The target is 2-amino-4-hydroxy-6-hydroxymethyldihydropteridine diphosphokinase from Lysobacter.

Target sequence: MSATALICLGASDGPRAENLLEAGAQLLAEPGTSLAAVSGLYGDRHYLHTGDATLNLVLALDWRDPPQPQALERRFKRIEAGFGRQRDPRRRMPVPLDIDLLGALDADGPRWQPRYDPGRGYLFHGLSQLPLAPLQAALDALQRQRGFRGEDNAHGFYAYAGVGFVRRYLIERAAQLRDAGQREAG

Starting nanobody, numbered sequentially along the chain: QVQLQESGGGLVQAGGSLRLSCAASGQTSSLDAVGWFRQAPGKEREFVALIFWSGGITYYADSVQGRFTISRDNAETTVYLQMNSLKPEDTAVYYCAASSLSIDTRAEAYNYWGQGTQVTVSS

Backbone model:
């Protein structure tokens, strides 16, 4: 049975919106991939003027032939490197693009990766924008269980680009990427 | 508050070109996007093109893709719409619009509007 992947993209440095949109399109452009849902681009107001401000985008992707989680992570690292992501354990490095697998979703609801808490404000805000019934049911239950701790930043998030624009942009850009790849392959 | 003033409209023969300008003034640092919309007589206002205020991503309606180019000088608060290969169907009042709320192709997302400039394309 196929499952929907829930993916969060973040960008804190460089041309943040451009990097998110191009990376999302690259993910969508892979063979056998379709877009189940997407959020808008959004950010946290608390960090607007700190130089560390992050924009985020949440994607839900379906695959005809779903890859293993480790294969997805290798692909994410490859895409991140294409936007100039460098890592140095001795110091803080710029983050032009970060791609995280949050979990998988099926008709019974989400199965979260252990290191991601969907109640964290930036994750909850993005996931809440996806019109996927089993996901929204799980998020409602989480909100009731914890109160609104995920929303303790809710008044501090802003929409940088609307869902409608992001969805149309990703679909059209992914199609362009597929067409360019087919011409080269021949 | 942001004020927008369009210029550059006029009469042109089919196949010709025009460049529209939109001068933005006031608190322009708060903007997320600037776009162009148009309205022909008896029709609904329609999206033409937008540009992100920061970073310069552009996006176009299908009807103008490949013929129109939206641009902005990085040091300026002026946005341009270069219109090439004009057709009679491009005849409309063109409106500059700006948003400090979100980036979208729907007119409802834009909270600042210019007065409009007429473009007439004769056959």
């Amino acid at each position: 049975m196929s499952a929907t992947a829930l993916i969060c993209l973040g960008a804190s440095d460089g041309p943040r919106a451009e990097n998110l949109l191009e990376a999302g399109a690259q993910l969508l452009a892979e063979p056998g991939t379709s877009l189940a849902a997407v959020s808008g681009l959004y950010g946290d107001r608390h960090y607007l003027h700190t130089g560390d401000a992050t924009l985020n985008l949440v994607l839900a992707l379906d695959w005809r032939d779903p890859p293993q989680p480790q294969a997805l992570e290798r692909r994410f690292k490859r895409i991140e490197a294409g936007f100039g992501r460098q890592r140095d354990p001795r110091r803080r490095m710029p983050v032009p693009l970060d791609i995280d697998l949050l979990g998988a979703l099926d008709a019974d609801g989400p199965r979260w990766q252990p290191r991601y808490d969907p109640g964290r404000g930036y994750l909850f805000h993005g996931l809440s924008q996806l019109p996927l019934a089993p996901l929204q049911a799980a998020l409602d239950a989480l909100q009731r269980q914890r109160g609104f701790r995920g929303e303790d930043n809710a008044h501090g998030f802003y929409a940088y680009a609307g869902v409608g624009f992001v969805r149309r942009y990703l679909i059209e850009r992914a199609a362009q990427l597929r067409d360019a790849g087919q011409r080269e392959a021949g | 508050q942001v004020q927008l003033q369009e210029s550059g409209g006029g009469l042109v023969q089919a196949g010709g070109s025009l460049r529209l300008s939109c001068a933005a003034s006031g608190q322009t640092s708060s903007l997320d996007a600037v776009g162009w919309f148009r309205q022909a007589p008896g029709k609904e206002r329609e999206f033409v093109a937008l540009i992100f205020w920061s970073g310069g991503i552009t996006y176009y309606a299908d009807s103008v893709q490949g013929r129109f180019t939206i641009s902005r000088d990085n040091a300026e608060t002026t946005v341009y719409l270069q219109m090439n290969s004009l057709k009679p169907e491009d005849t409309a009042v063109y409106y500059c619009a700006a948003s400090s709320l979100s980036i979208d192709t729907r007119a409802e997302a834009y909270n600042y509007w210019g007065q409009g400039t007429q473009v007439t394309v004769s056959s």

All structures and binding changes here come from a model's predictions for each variant, and none is measured.

Round 1 makes the edit Y59V in the binder's CDR2, and it is predicted to be damaging. In the starting design, the tyrosine lies against the target's helical residues F165, Y169 and E172, and forms hydrogen bonds with R168 and E172. The valine variant cannot be placed on the target with confidence. Valine is probably too short to cover this stretch of helix, and it has no polar group to offer. The starting design remains the running best.

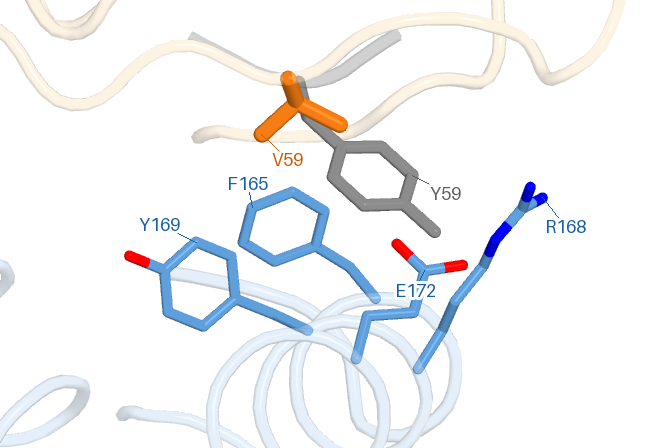
Y59V beside target residues F165, R168, Y169 and E172, with the old side chain in gray, the new one in orange and the target's residues in blue. The close-ups each come from a single predicted structure, whose polar contacts are dashed; the text counts only contacts that most of the models share.

Round 2 tries I57Y, also in CDR2, and the prediction is that it is severely damaging. The isoleucine rests against the target's E18 and Y169, while the tyrosine variant yields no reliable complex. A large, rigid ring may be hard to accommodate between these two helical residues. I57 stays.

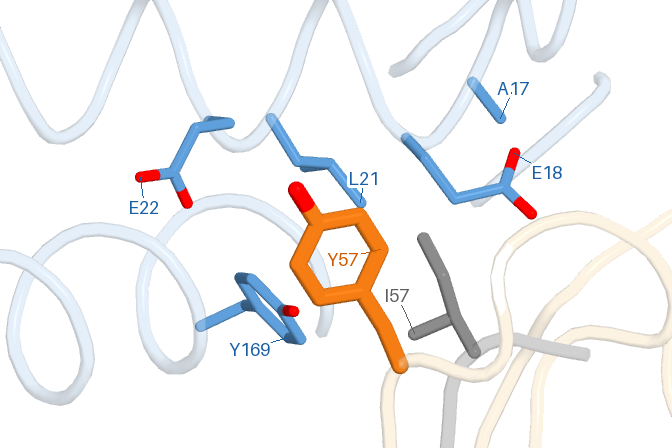
I57Y with target residues A17, E18, L21, E22 and Y169.

In round 3, the CDR2 edit G55A is predicted to be damaging. The glycine only grazes the target's E18, yet adding a methyl group leaves the binding mode uncertain. So slight a contact does not explain the result. Glycine can adopt backbone angles that alanine disfavors, and the loop may need that freedom, so the loss could be one of shape. The edit is dropped.

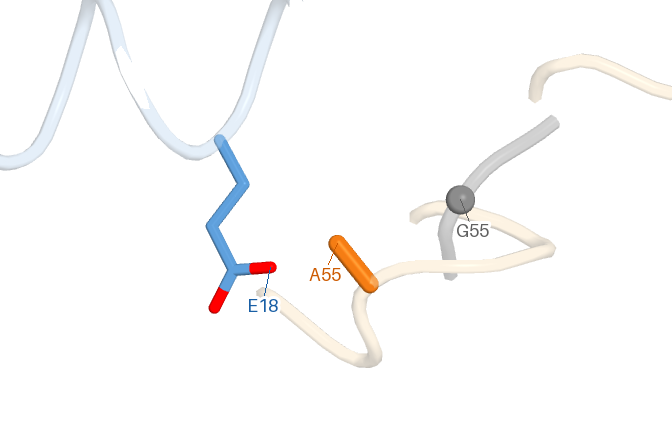
G55A next to the target's E18.

Round 4 moves to CDR3 with T105K, which comes out as heavily damaging in the prediction. The threonine makes a hydrogen bond with the target's R168, and with lysine the model settles on no dependable arrangement. The likely problem is that a short, neutral partner for arginine becomes a long side chain carrying the same positive charge. T105 is retained.

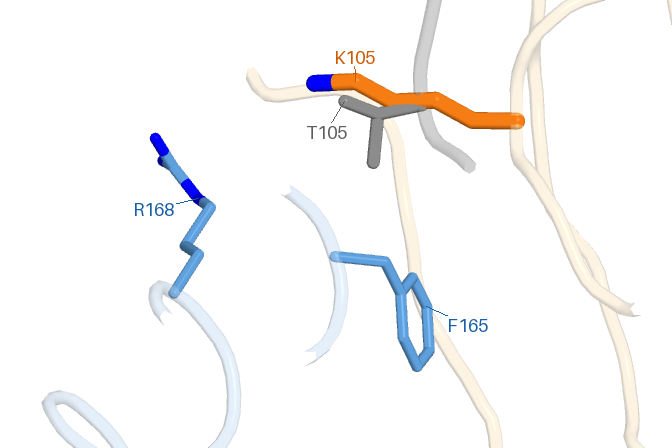
T105K with target residues F165 and R168.

Round 5 tests D104N, one position earlier in CDR3. It is predicted to be strongly damaging. The aspartate has only glancing contact with the target's G162 and F165, and the asparagine variant has no trustworthy placement. The edit removes a charge while keeping nearly the same shape, so the carboxylate may help organize the loop, although the contacts do not show this. The running best is still the starting design.

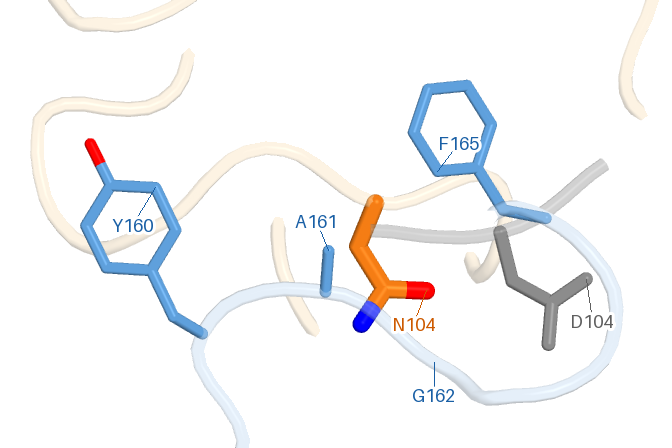
D104N with target residues Y160, A161, G162 and F165.

Round 6 makes the CDR2 edit I57G, predicted to be highly advantageous. The isoleucine's side-chain contacts with the target's E18 and Y169 disappear, and the glycine backbone forms a hydrogen bond with E18. The binder's F52 now reaches both E18 and Y169, and its D32, in CDR1, gains a hydrogen bond to the target's Y160. In exchange, the binder's I103 loses contact with the target's A161 and its backbone bond to G162. Removing the branched side chain seems to let CDR2 settle closer and the whole binder shift slightly. The I57G design becomes the running best.

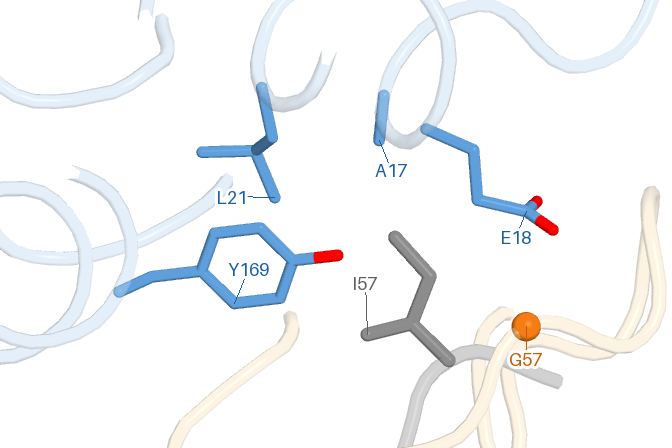
I57G with target residues A17, E18, L21 and Y169.

On this new background, round 7 tries I103A in CDR3, and the model predicts it to be severely damaging. The isoleucine touches the target's Y160 and F165, and its main chain is hydrogen-bonded to that of Y160, a strand residue. With alanine, no convincing complex emerges. Alanine could in principle make the same backbone bond, which suggests that the side chain is needed to fill the space by the two rings or to hold the backbone in position. The edit is discarded.

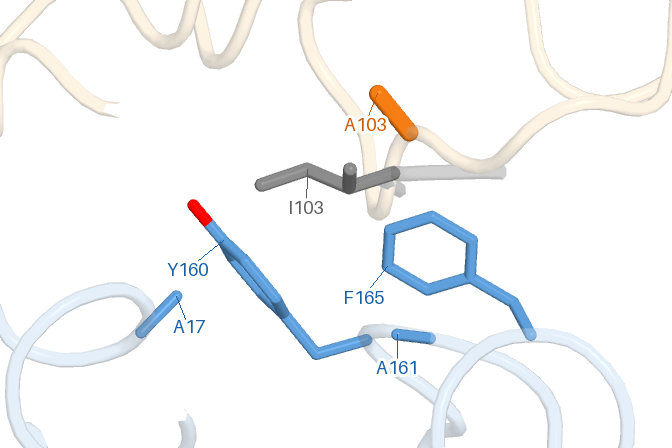
I103A, with the variant laid onto the earlier design's pose, beside target residues A17, Y160, A161 and F165.

Round 8 introduces F52Y in CDR2, for a strongly damaging predicted effect. The phenylalanine sits among the target's A17, E18, L21, F165 and Y169, bridging two helical segments. The tyrosine variant cannot be confidently positioned. In such a largely nonpolar site, the added hydroxyl probably lacks either room or a partner to replace the water it gives up. F52 stays.

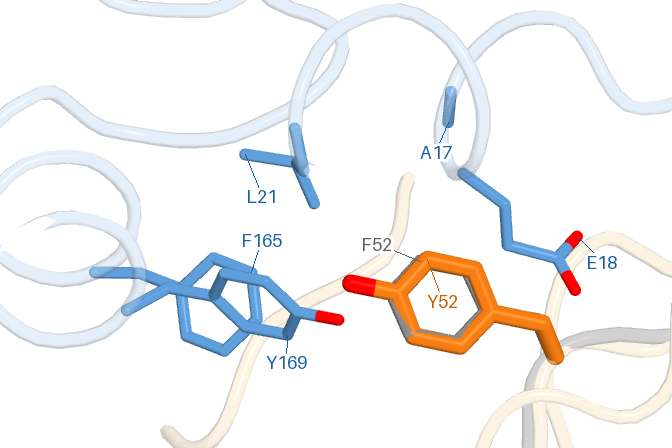
F52Y, overlaid on the earlier design's pose, among target residues A17, E18, L21, F165 and Y169.

In round 9, the CDR2 edit Y59F is predicted to be tolerated, with essentially no change. The tyrosine's hydrogen bond to the target's E172 goes, but the phenylalanine still covers F165, Y169 and E172 and also lies against R168. Elsewhere, the binder's D104 gains a hydrogen bond to the backbone of the target's G162. The binder's F52 loses contact with the target's A17, and its S54 loses a hydrogen bond to E18. Taken with Y59V, this suggests that the ring matters more than the hydroxyl. With no gain, the running best keeps Y59.

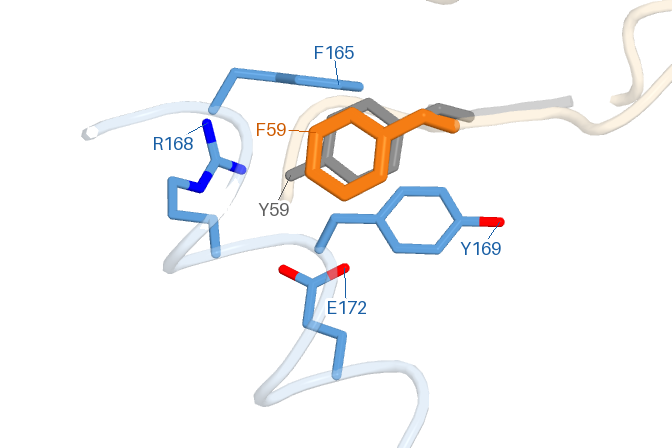
Y59F with target residues F165, R168, Y169 and E172.

Round 10 tests G57K in CDR2, which is predicted to be tolerated and leaves the design about level. Lysine keeps the glycine's backbone hydrogen bond to the target's E18, lies along E18 and E22, and forms a salt bridge with E22. These additions may be offset by the loss of the binder's F52 contact with A17 and its S54 bond to E18. Position 57 therefore need not be tiny. A slender, flexible chain can apparently reach toward the acidic surface, where isoleucine's branch or tyrosine's ring gets in the way. G57 remains.

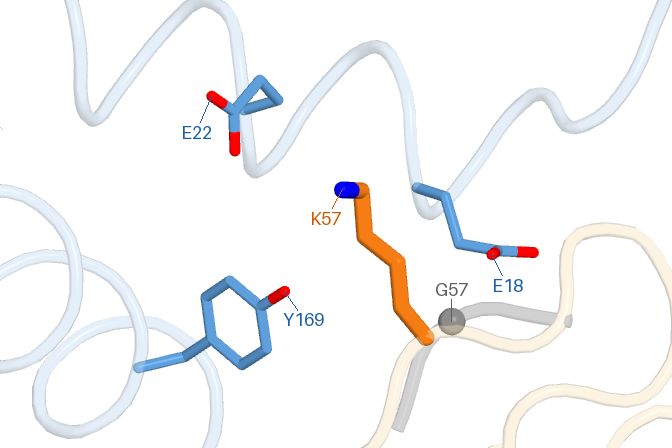
G57K with target residues E18, E22 and Y169.

For round 11, the CDR3 edit is I103L, and it is predicted to be heavily damaging. Leucine preserves the backbone bond and side-chain contact with the target's Y160 but no longer touches F165. The binder's F52 also loses the target's A17, and its Y59 loses the hydrogen bond to E172. Leucine and isoleucine are the same size, so shape is the likely cause: the branch moves one carbon farther from the backbone. The edit is not kept.

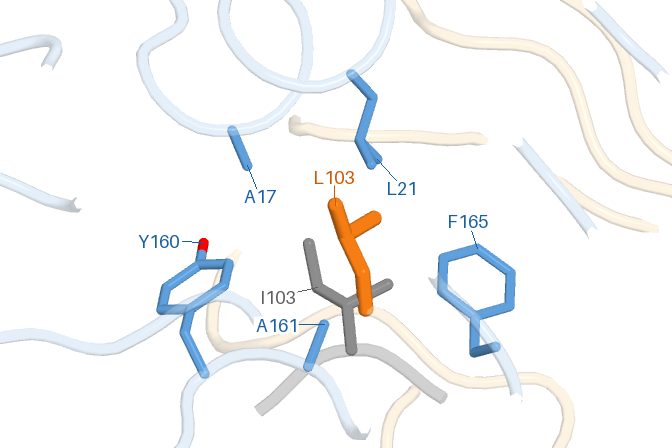
I103L with target residues A17, L21, Y160, A161 and F165.

Round 12 tries I103V at the same position, and the prediction finds it advantageous. Like isoleucine, valine pairs its backbone with the target's Y160 and touches both Y160 and F165, so the contacts alone do not account for the gain. Both residues branch at the beta carbon, which favors an extended backbone, and valine may simply fit more easily with one carbon fewer. The running best now carries I57G and I103V.

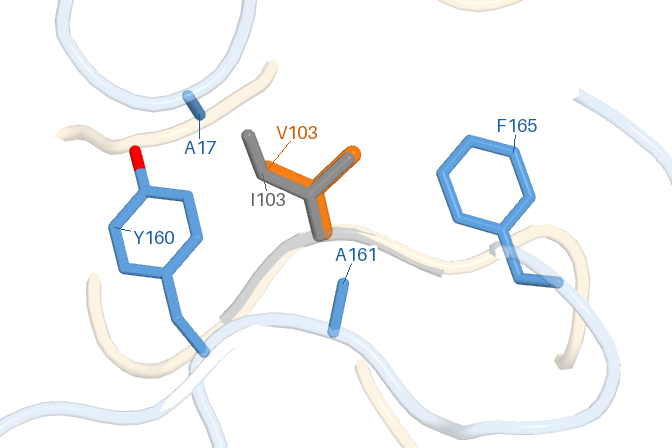
I103V with target residues A17, Y160, A161 and F165.

Round 13 makes the CDR3 edit V103K, predicted to be severely damaging. Where valine sits against the target's Y160 and F165, lysine leaves the model without a credible complex. It lacks the beta branch and brings a charge into an aromatic site, and either could contribute. V103 stays.

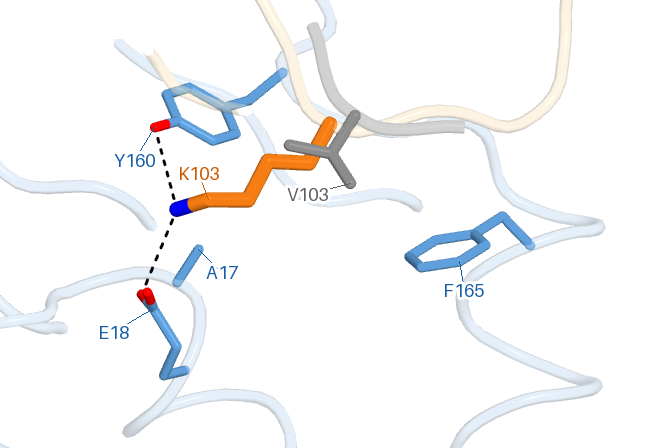
V103K with target residues A17, E18, Y160 and F165.

In round 14, S102E in CDR3 has a strongly damaging predicted effect. The serine sits against the target's Y160, whereas glutamate only brushes A159, Y160, A161 and G162. The binder also loses its D32 hydrogen bond to Y160, its F52 contact with Y169 and its S54 contact with P15. The longer, charged side chain seems to fit poorly along the target's strand and to disturb the other loops. The serine is retained.

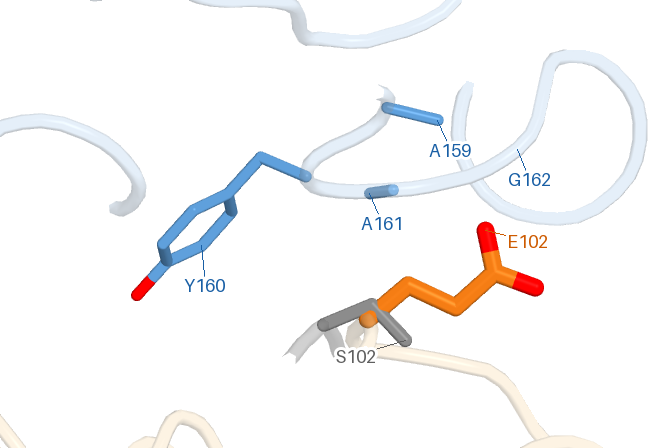
S102E with target residues A159, Y160, A161 and G162.

Round 15 tests L50M in CDR2. The edit is predicted to be tolerated, making no appreciable difference. Methionine touches the target's F165 as leucine does, though the binder's S54 loses its hydrogen bond to E18. This position appears to accept either nonpolar side chain, and the running best keeps L50.

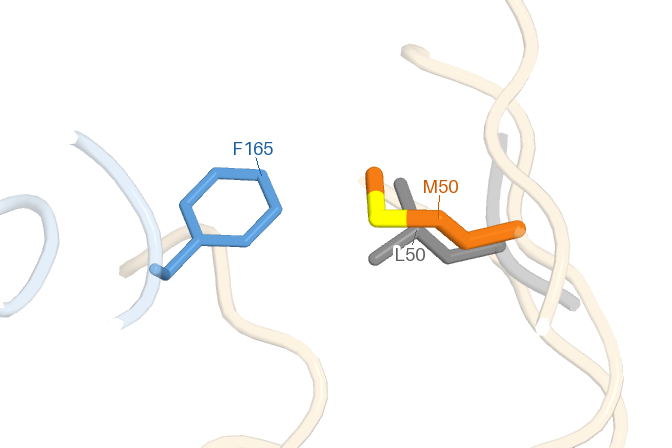
L50M beside the target's F165.

Round 16 tries V103M in CDR3, and the model predicts it to be heavily damaging. Methionine keeps the backbone bond and contact with the target's Y160, but touches A17 in place of F165. The binder's S54 bond to E18 is also lost. As with leucine, a nonpolar side chain without a beta branch misses F165, so hydrophobicity alone seems insufficient. The edit is dropped.

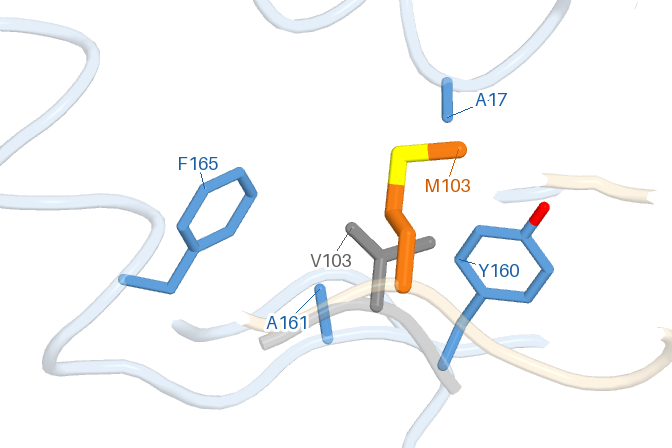
V103M with target residues A17, Y160, A161 and F165.

The best design overall is the one from round 12, carrying I57G and I103V. It is predicted to bind far better than the start, and its modelled interface is moderately confident.

Final sequence: QVQLQESGGGLVQAGGSLRLSCAASGQTSSLDAVGWFRQAPGKEREFVALIFWSGGGTYYADSVQGRFTISRDNAETTVYLQMNSLKPEDTAVYYCAASSLSVDTRAEAYNYWGQGTQVTVSS

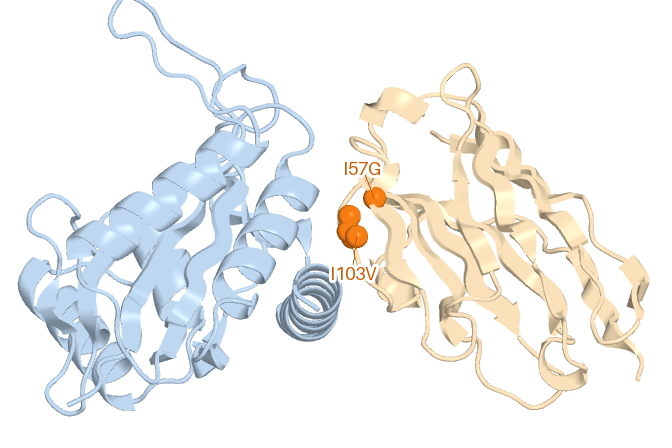
The final complex, with the target in pale blue, the binder in pale orange and the side chains that differ from the start as orange spheres.

Against this target, the predictions favor a binder that surrounds the target's F165 with nonpolar side chains while making hydrogen bonds to E18 and Y160. In CDR2, that means phenylalanine at 52 between the helical segments, an aromatic ring at 59, and leucine or methionine at 50. The binder's S54 and the backbones of G55, G56 and G57 all bond to the target's E18. Glycine is preferred to alanine at 55, and glycine or lysine suits 57.

In CDR3, the predictions favor a beta-branched nonpolar residue at 103, valine above isoleucine, pairing its backbone with the target's Y160 and touching F165. They also favor keeping the small S102, the acidic D104, and T105 as a neutral partner for the target's R168. From CDR1, the binder's D32 adds a bond to the target's Y160, though it is never varied.

The changes they disfavor in the binder are an added hydroxyl at 52, isoleucine or tyrosine at 57, loss of the ring at 59, glutamate at 102, loss of the beta branch at 103, loss of the charge at 104, and lysine at 105.